Designing a nanobody against an XRE family transcriptional regulator from Nitrosococcus

A glycine in one of the target's helices, lacking a side chain, leaves an open patch that a binder can approach closely. Leucines and alanines lie nearby, and the adjoining loops add polar and charged groups. This surface belongs to an XRE family transcriptional regulator from Nitrosococcus, and the binder is a nanobody of 116 residues.

Target sequence: MSVGKNIKGLRIAAGLTQTQLAKEARINQSGLSKIEREENESITLPTLRKIAKALDCSVVALLEDKDKGKKLRELT

Starting nanobody: QLQLVESGGGLVQAGGSMRLSCAASGTIFLYTMGWHRQAPGKQRELVAKIVAGRTDYDDSVKGRFTISRDNTKNTVYLQMNSLKVEDTAVYYCAAQDVFDPDTVYWGQGTQVTVSS

Co-folded model of the target and the binder:
Amino acid sequence: MSVGKNIKGLRIAAGLTQTQLAKEARINQSGLSKIEREENESITLPTLRKIAKALDCSVVALLEDKDKGKKLRELT
Amino acid sequence: QLQLVESGGGLVQAGGSMRLSCAASGTIFLYTMGWHRQAPGKQRELVAKIVAGRTDYDDSVKGRFTISRDNTKNTVYLQMNSLKVEDTAVYYCAAQDVFDPDTVYWGQGTQVTVSS
């Protein structure tokens, strides 16, 4: 699962710190840090919705695995 | 490989308005989308960019240009108002990968000519 990498990539590209994104998404910063590091905790759907809204994208975009799609294309 | 196609350029009188469109061949959520321009004999320069709902503009166009996107149509727009002769350039749509900033896809460009 690469949702944490997608969140981090979009956050950095937008010029936001973890504190700024967490504030905008109305979640705590330590929780966002764990999500971005892809630690072994399940991300709830409500939390994903808050982050997606703050990043102006869909939950589906956050779940998209660009590495998986790229790797599949390379094998064929 | 994200493909980008610009449209909407042409000839316009100073003080006029024009809207450029950039249609992408795939989803644009994980890219910094931008408009760049290149006047004759000058380097290509960033005009405006949008990522994760955040926009940024070159000082020369602030208040006159607005970048926006429609994620359902995978399309980015540049609304250009109060155009000046100095805005004359070829305008390029760009998509910069948020995970690999060295990977940038470019459109073919569309000419914008502002006459006095």
């Amino acid at each position: 699962m690469s949702v944490g990498k997608n969140i981090k990539g979009l956050r950095i590209a937008a010029g936001l710190t973890q504190t700024q994104l967490a504030k905008e998404a109305r979640i705590n910063q330590s929780g966002l840090s764990k999500i971005e590091r892809e630690e072994n905790e399940s991300i709830t759907l409500p939390t994903l919705r808050k982050i997606a809204k703050a990043l102006d994208c869909s939950v589906v975009a956050l779940l998209e695995d660009k590495d998986k799609g790229k790797k599949l294309r390379e094998l064929t | 490989q994200l493909q980008l196609v610009e449209s909407g350029g042409g000839l316009v009188q100073a003080g006029g308005s024009m809207r450029l469109s950039c249609a992408a061949s795939g989803t644009i959520f994980l890219y910094t989308m931008g408009w760049h321009r290149q006047a004759p004999g000058k380097q290509r320069e960033l005009v405006a960019k949008i990522v994760a709902g955040r926009t940024d503009y070159d000082d020369s166009v602030k208040g006159r240009f607005t970048i926006s996107r429609d994620n359902t149509k995978n399309t980015v727009y540049l609304q250009m108002n109060s155009l000046k002769v100095e805005d004359t350039a070829v305008y390029y749509c760009a998509a910069q990968d948020v995970f690999d900033p060295d990977t940038v896809y470019w459109g073919q460009g569309t000419q914008v000519t502002v006459s006095s």

All structures and outcomes are computed rather than measured, with changes in binding taken from how a structure prediction model rates each interface. Residues are numbered sequentially along each chain, without an antibody numbering scheme.

At the start, all three of the nanobody's binding loops (CDRs) meet the target. In CDR1, F29 rests on target C57 and A61, and L30 on target N6, L10 and K66. In CDR2, V51 covers target A13 and A14, A52 meets target L55, and R54 lies along target A14 and L16. In CDR3, V98 and F99 sit over the target's glycine, G9, while D97 forms a salt bridge with target K66. Framework residues R69 and N71 engage target D56. Each design is made from, and compared with, the parent sequence, meaning the best one so far.

1. V98A, in CDR3, is predicted to be deleterious. Valine lies against target G9 and A13, whereas alanine hardly reaches them. Because these helix residues are so small, the binder probably has to supply the bulk that closes the gap. The parent sequence keeps V98.

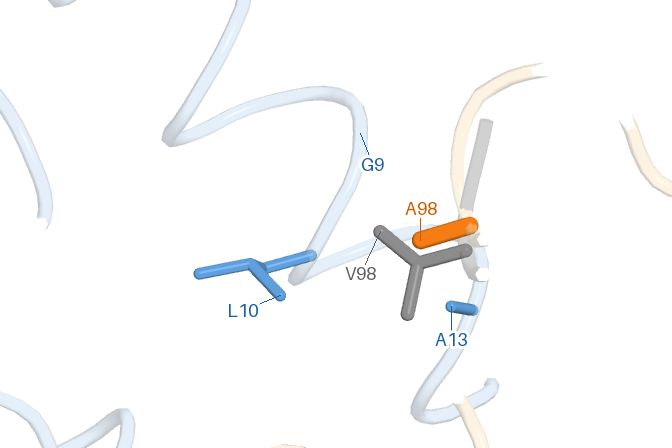
V98A beside target G9, L10 and A13, with the old side chain in gray, the new one in orange and target residues in blue. Throughout, dashed lines are the polar contacts of just the one model drawn; the text follows the consensus of the predictions, so the two can differ.

2. With F29D+D97G, in CDR1 and CDR3, predicted binding is improved. D29 keeps the phenylalanine's contacts with target C57 and A61 and adds hydrogen bonds to the backbone and side chain of target S58, good partners for a carboxylate. G97 gives up the salt bridge to target K66 and has no lasting contact. Elsewhere, binder V98 gains target L10, and binder R69 loses its hydrogen bond to the target D56 backbone. This comparison alone cannot divide the credit, and both substitutions enter the parent sequence.

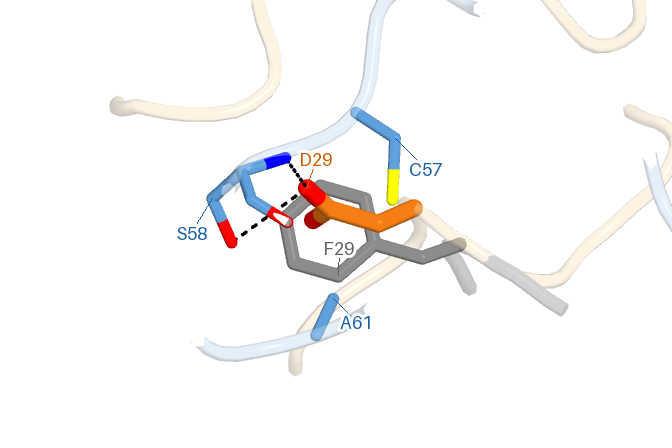
F29D with target C57, S58 and A61.

3. The design carrying F99Y, in CDR3, is superior by the score. Tyrosine stays against target N6 and K66 but loses the contact with G9. Its hydroxyl may suit these polar neighbors, although no new hydrogen bond appears and the contacts do not explain the gain. Y99 is carried forward.

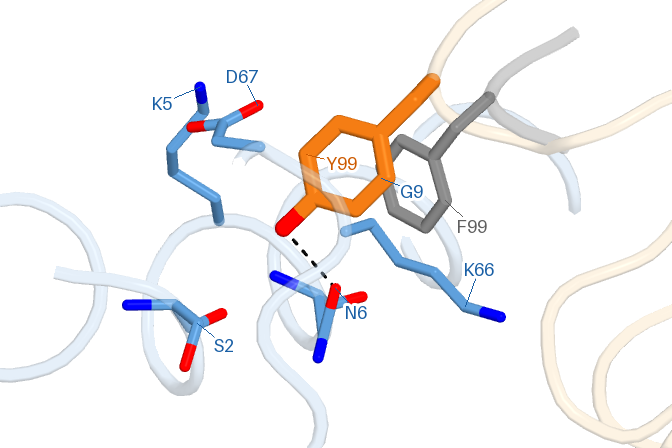
F99Y among target K5, N6, G9 and K66.

4. A52V, in CDR2, makes the nanobody far less likely to bind, by the model. Alanine sits against target L55, while the valine variant cannot be placed on the target with confidence. A plausible reading is that the space admits a methyl group but not a branched side chain. A52 stays.

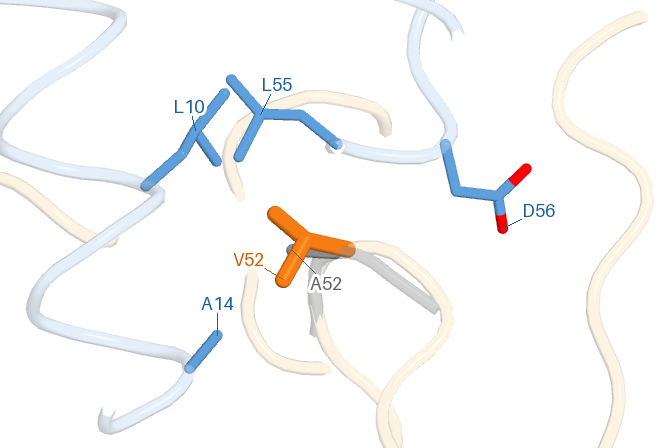
A52V near target L10, A14, L55 and D56.

5. L30N, in CDR1, reduces predicted binding. Leucine lies against target N6, L10 and K66, but asparagine only grazes L10, A61, E64 and K66. A polar amide is presumably a poor replacement for hydrocarbon beside the target's leucine. Target A14 also trades its contact with binder V51 for one with R54, and binder R69 gains a salt bridge and hydrogen bond with target D56. L30 is retained.

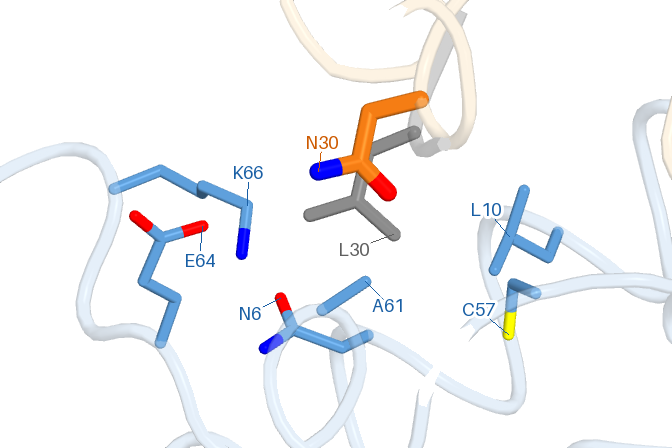
L30N with target N6, L10, A61, E64 and K66.

6. Y31F, in CDR1, is predicted to be neutral. Neither ring makes a persistent contact with the target, so removing the hydroxyl appears to cost the interface nothing. The parent sequence keeps Y31.

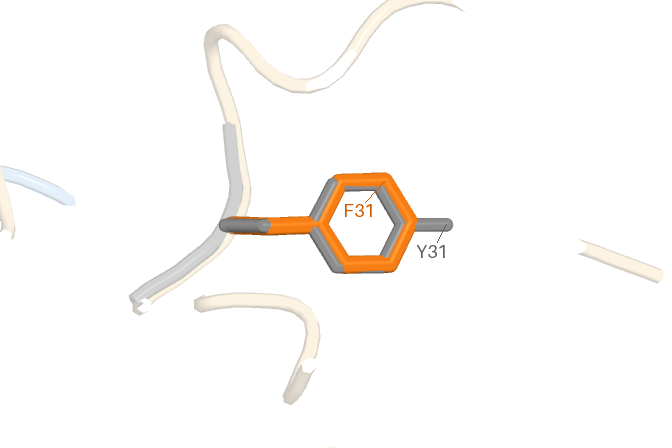
Y31F, with no target residue close enough to be drawn.

7. The R54L design, altered in CDR2, is predicted to bind more weakly. Leucine preserves the contact with target L16, but cannot reproduce arginine's salt bridge to target E24 or its hydrogen bond to the backbone of target A54. The value of arginine therefore seems to lie in its charged tip, and R54 remains.

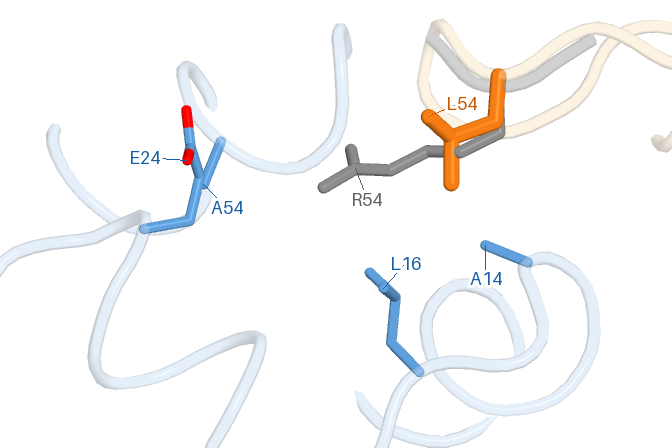
R54L beside target A14, L16, E24 and A54.

8. Y99L, in CDR3, is predicted to be beneficial. Tyrosine touches target N6 and K66, whereas leucine lies against K5 and N6, neighbors on one helix. An aromatic ring is evidently dispensable, and the smaller aliphatic group may fit better along the hydrocarbon part of target K5. L99 joins the parent sequence.

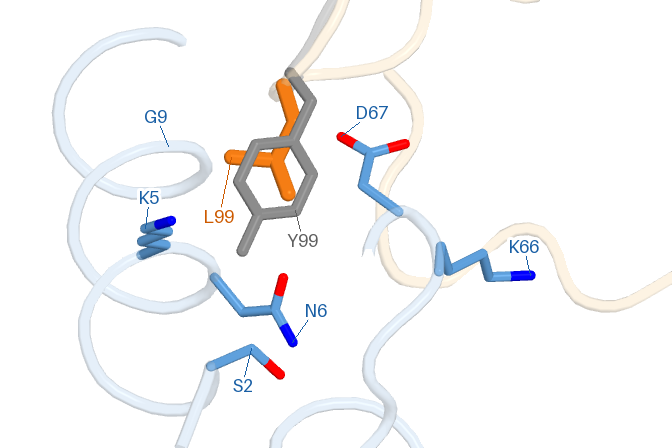
Y99L among target K5, N6, G9 and K66.

9. V51L+L99F, in CDR2 and CDR3, is inferior by the score. L51 keeps target A13 and A14 and also reaches L10, while F99 exchanges target K5 for G9. Binder L30 shifts from target N6 to A61. Designs 3 and 8 suggest that the return to phenylalanine accounts for at least part of the decline, leaving the effect of V51L alone unknown. Neither substitution is kept.

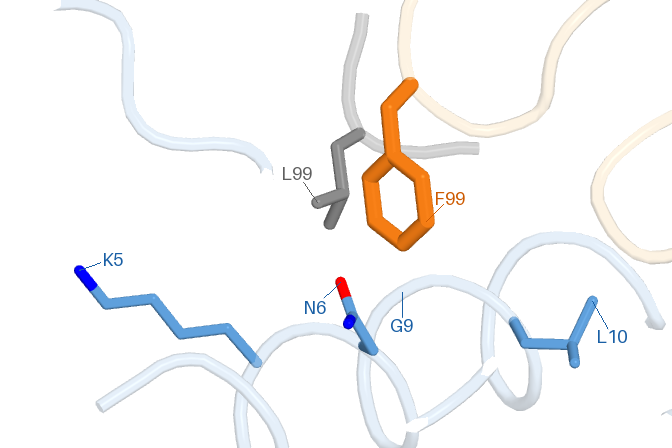
L99F with target K5, N6, G9 and L10.

10. With D29R, in CDR1, predicted binding is greatly reduced. Aspartate fits against target C57 and A61 and hydrogen bonds to S58, but the arginine variant yields no reliable arrangement of the complex. Arginine is long, positive and a hydrogen bond donor, so it probably cannot serve where a compact acceptor meets the loop. D29 is retained.

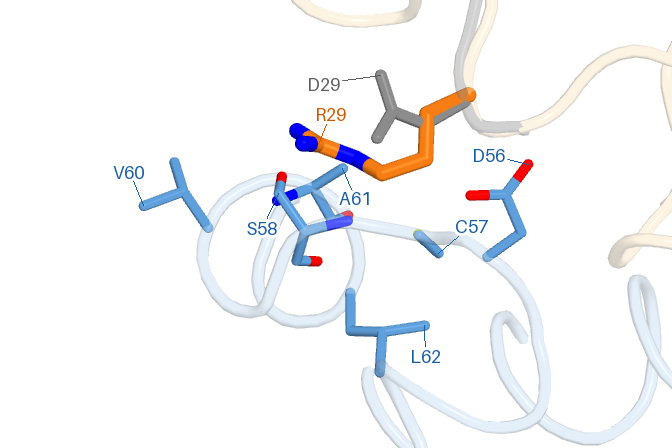
D29R laid onto the earlier design's pose, near target D56, C57, S58 and A61.

11. V98W, in CDR3, is predicted to be deleterious. Valine covers target G9, L10 and A13, whereas tryptophan lies over K5, N6 and G9 and hydrogen bonds to N6. Meanwhile, binder L30 loses target L10 and binder L99 loses target K5. The large ring seems to unsettle its neighbors, which together with design 1 points to a preference for intermediate size. V98 stays.

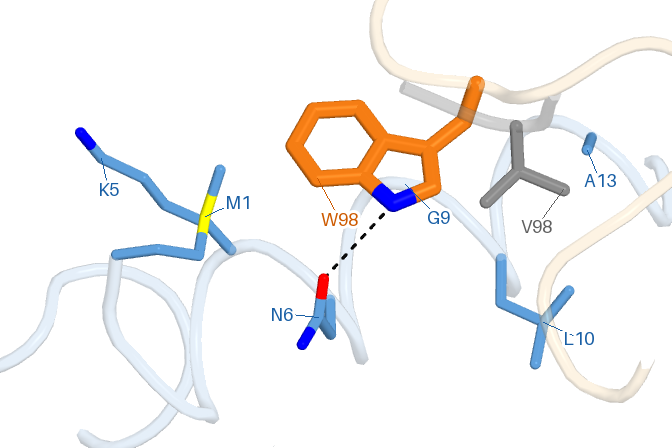
V98W beside target K5, N6, G9, L10 and A13.

12. G53Y, in CDR2, leaves predicted binding essentially unchanged. Glycine only brushes target L55 and D56, while tyrosine rests on target A54 and D56 and hydrogen bonds to the latter. However, binder R54 loses its hydrogen bond to the target A54 backbone, so gain and loss may cancel. The parent sequence keeps G53.

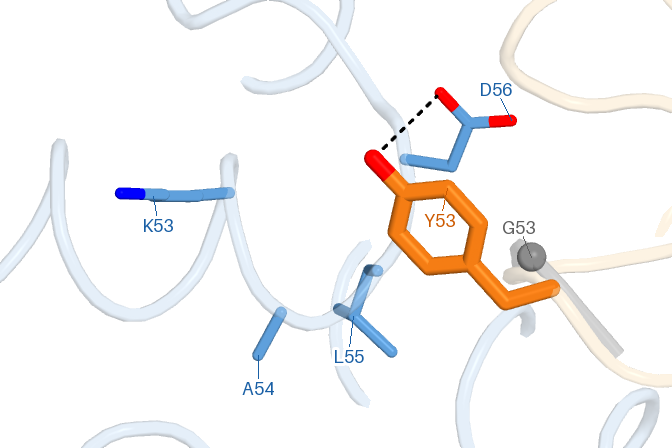
G53Y with target K53, A54, L55 and D56.

13. D29F restores the starting residue in CDR1, and the design is predicted to bind more weakly. The ring touches target C57, S58 and A61 but cannot make aspartate's hydrogen bonds to S58. Binder L99 also loses target K5, while binder R69 gains polar contacts with target D56. This reversal isolates position 29 and supports a contribution from F29D in design 2, although D97G remains untested alone. D29 is kept.

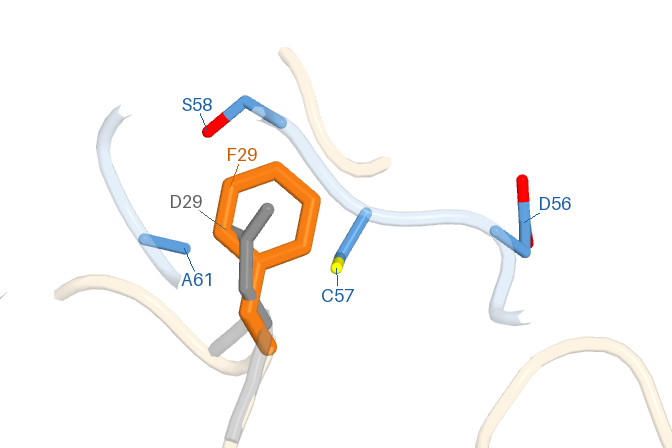
D29F beside target D56, C57, S58 and A61.

14. L30W, in CDR1, is far inferior by the score. Tryptophan keeps leucine's contacts with target N6 and L10, adds A61 and K66, and hydrogen bonds to E64 and the A61 backbone. Binder R69 and N71 also gain bonds to target D56. Against this, binder D29 loses its bond to the target S58 backbone, V51 loses target A14, and L99 loses target K5. The bulky ring probably makes its own contacts at the expense of the fit of all three loops. L30 remains.

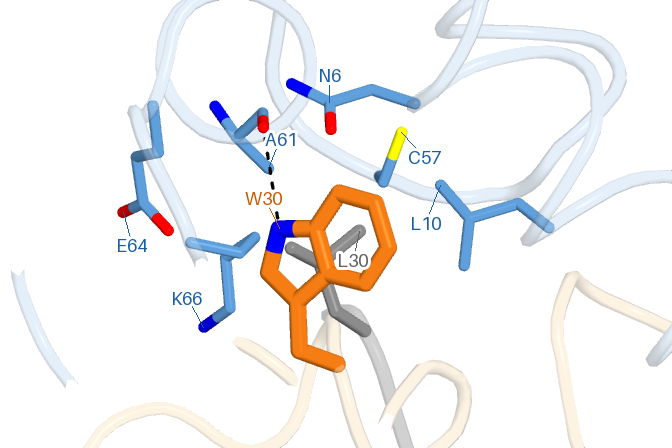
L30W among target N6, L10, A61, E64 and K66.

15. V51G, in CDR2, is predicted to be strongly deleterious. Valine covers target A13 and A14, and without it the model finds no dependable placement for the nanobody. Glycine removes the nonpolar cover from these alanines and may also loosen the loop. The parent sequence keeps V51.

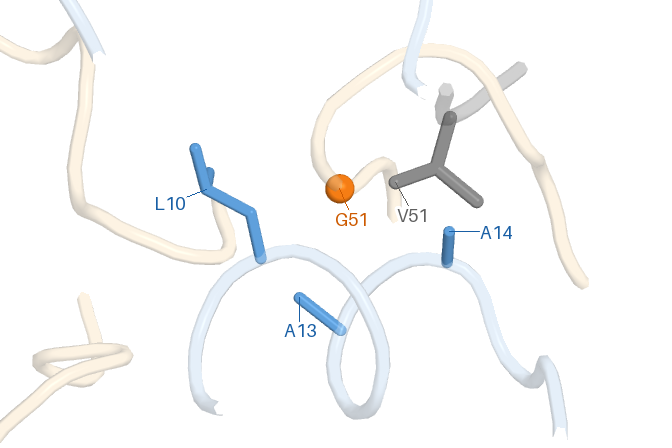
V51G near target L10, A13 and A14.

16. A52V, now made in a parent sequence containing L99, again greatly reduces predicted binding. This time the contacts can be read: valine touches target L10 and A14 as well as alanine's partner, L55. Binder V51 loses target A14, and binder R54 loses both its salt bridge to target E24 and its hydrogen bond to target A54. These losses fit the inference from design 4 that extra bulk keeps CDR2 from seating properly. A52 is retained.

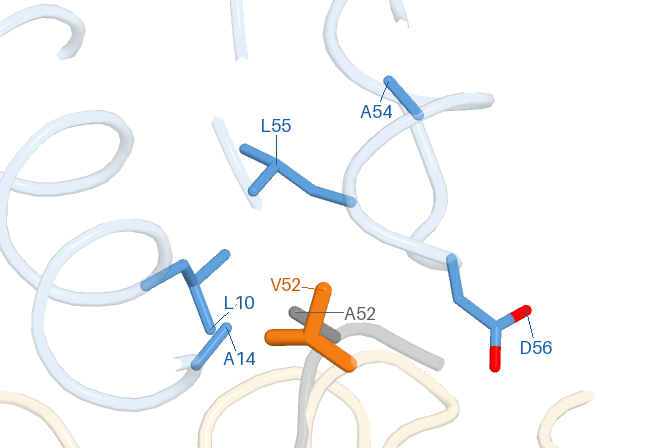
A52V with target L10, A14, A54, L55 and D56.

17. The design with L30I+V98L, in CDR1 and CDR3, is much less likely to bind, by the model. I30 keeps target L10 but exchanges N6 for A61 and K66, while L98 keeps target G9 and L10 but exchanges A13 for N6. Binder R69 gains polar contacts with target D56. Both side chains remain hydrophobic, so shape is the likely difficulty, though neither substitution can be blamed individually. Neither is carried forward.

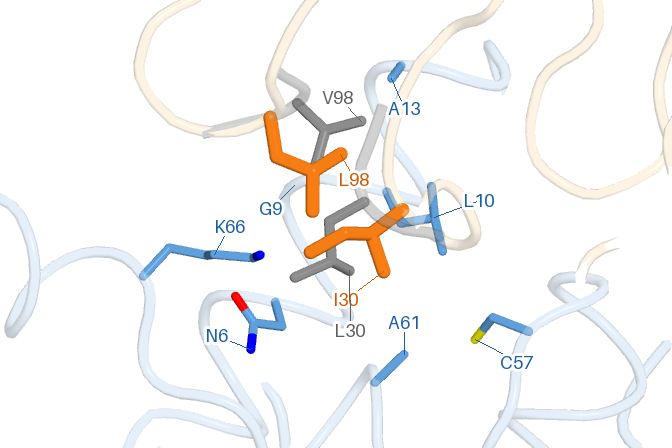
L30I+V98L with target N6, G9, L10, A13, A61 and K66.

The best sequence overall is that of design 8, which differs from the start by F29D+D97G+F99L. It is far superior to the starting nanobody by the score, and its interface is predicted with confidence.

Final nanobody: QLQLVESGGGLVQAGGSMRLSCAASGTIDLYTMGWHRQAPGKQRELVAKIVAGRTDYDDSVKGRFTISRDNTKNTVYLQMNSLKVEDTAVYYCAAQGVLDPDTVYWGQGTQVTVSS

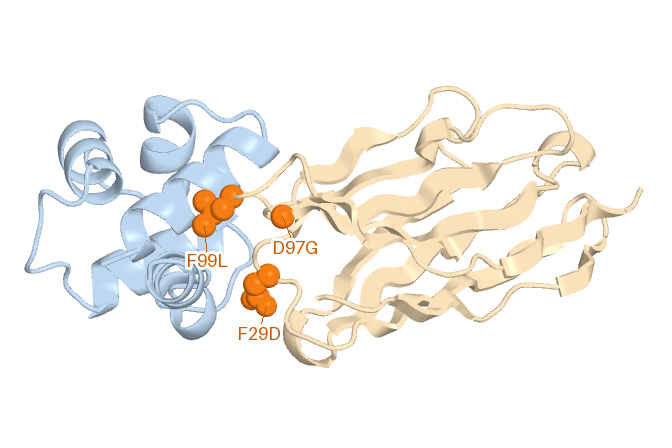
The whole final complex, with the target in pale blue, the binder in pale orange and the side chains that differ from the start as orange spheres.

Against this target, the predictions favor a closely fitted center of modest aliphatic side chains. Binder L30 meets target N6 and L10, V98 covers target G9, L10 and A13, and V51 covers target A13 and A14. Position 52 favors the small alanine against target L55. At position 99, beside target K5 and N6, leucine is preferred to either aromatic residue tried.

Around that center, the predictions favor specific polar partners: a short carboxylate at binder position 29 for target S58, and arginine at position 54 for target E24 and the A54 backbone. Framework N71 also hydrogen bonds to the target D56 backbone, although its importance is untested. Binder positions 31 and 53 tolerate the substitutions tried, without predicted benefit.

The changes to avoid, by the model, are shrinking binder V51 or V98, making L30 polar, enlarging A52, placing tryptophan at 30 or 98, and removing the carboxylate of D29 or the charged tip of R54. Even conservative changes at 30 and 98 are costly when made together. Added contacts are a poor guide on their own, since bonds between binder R69 and target D56 reappear in several inferior designs. The predictions favor side chains that fit their own patch of the target while leaving their neighbors' contacts intact.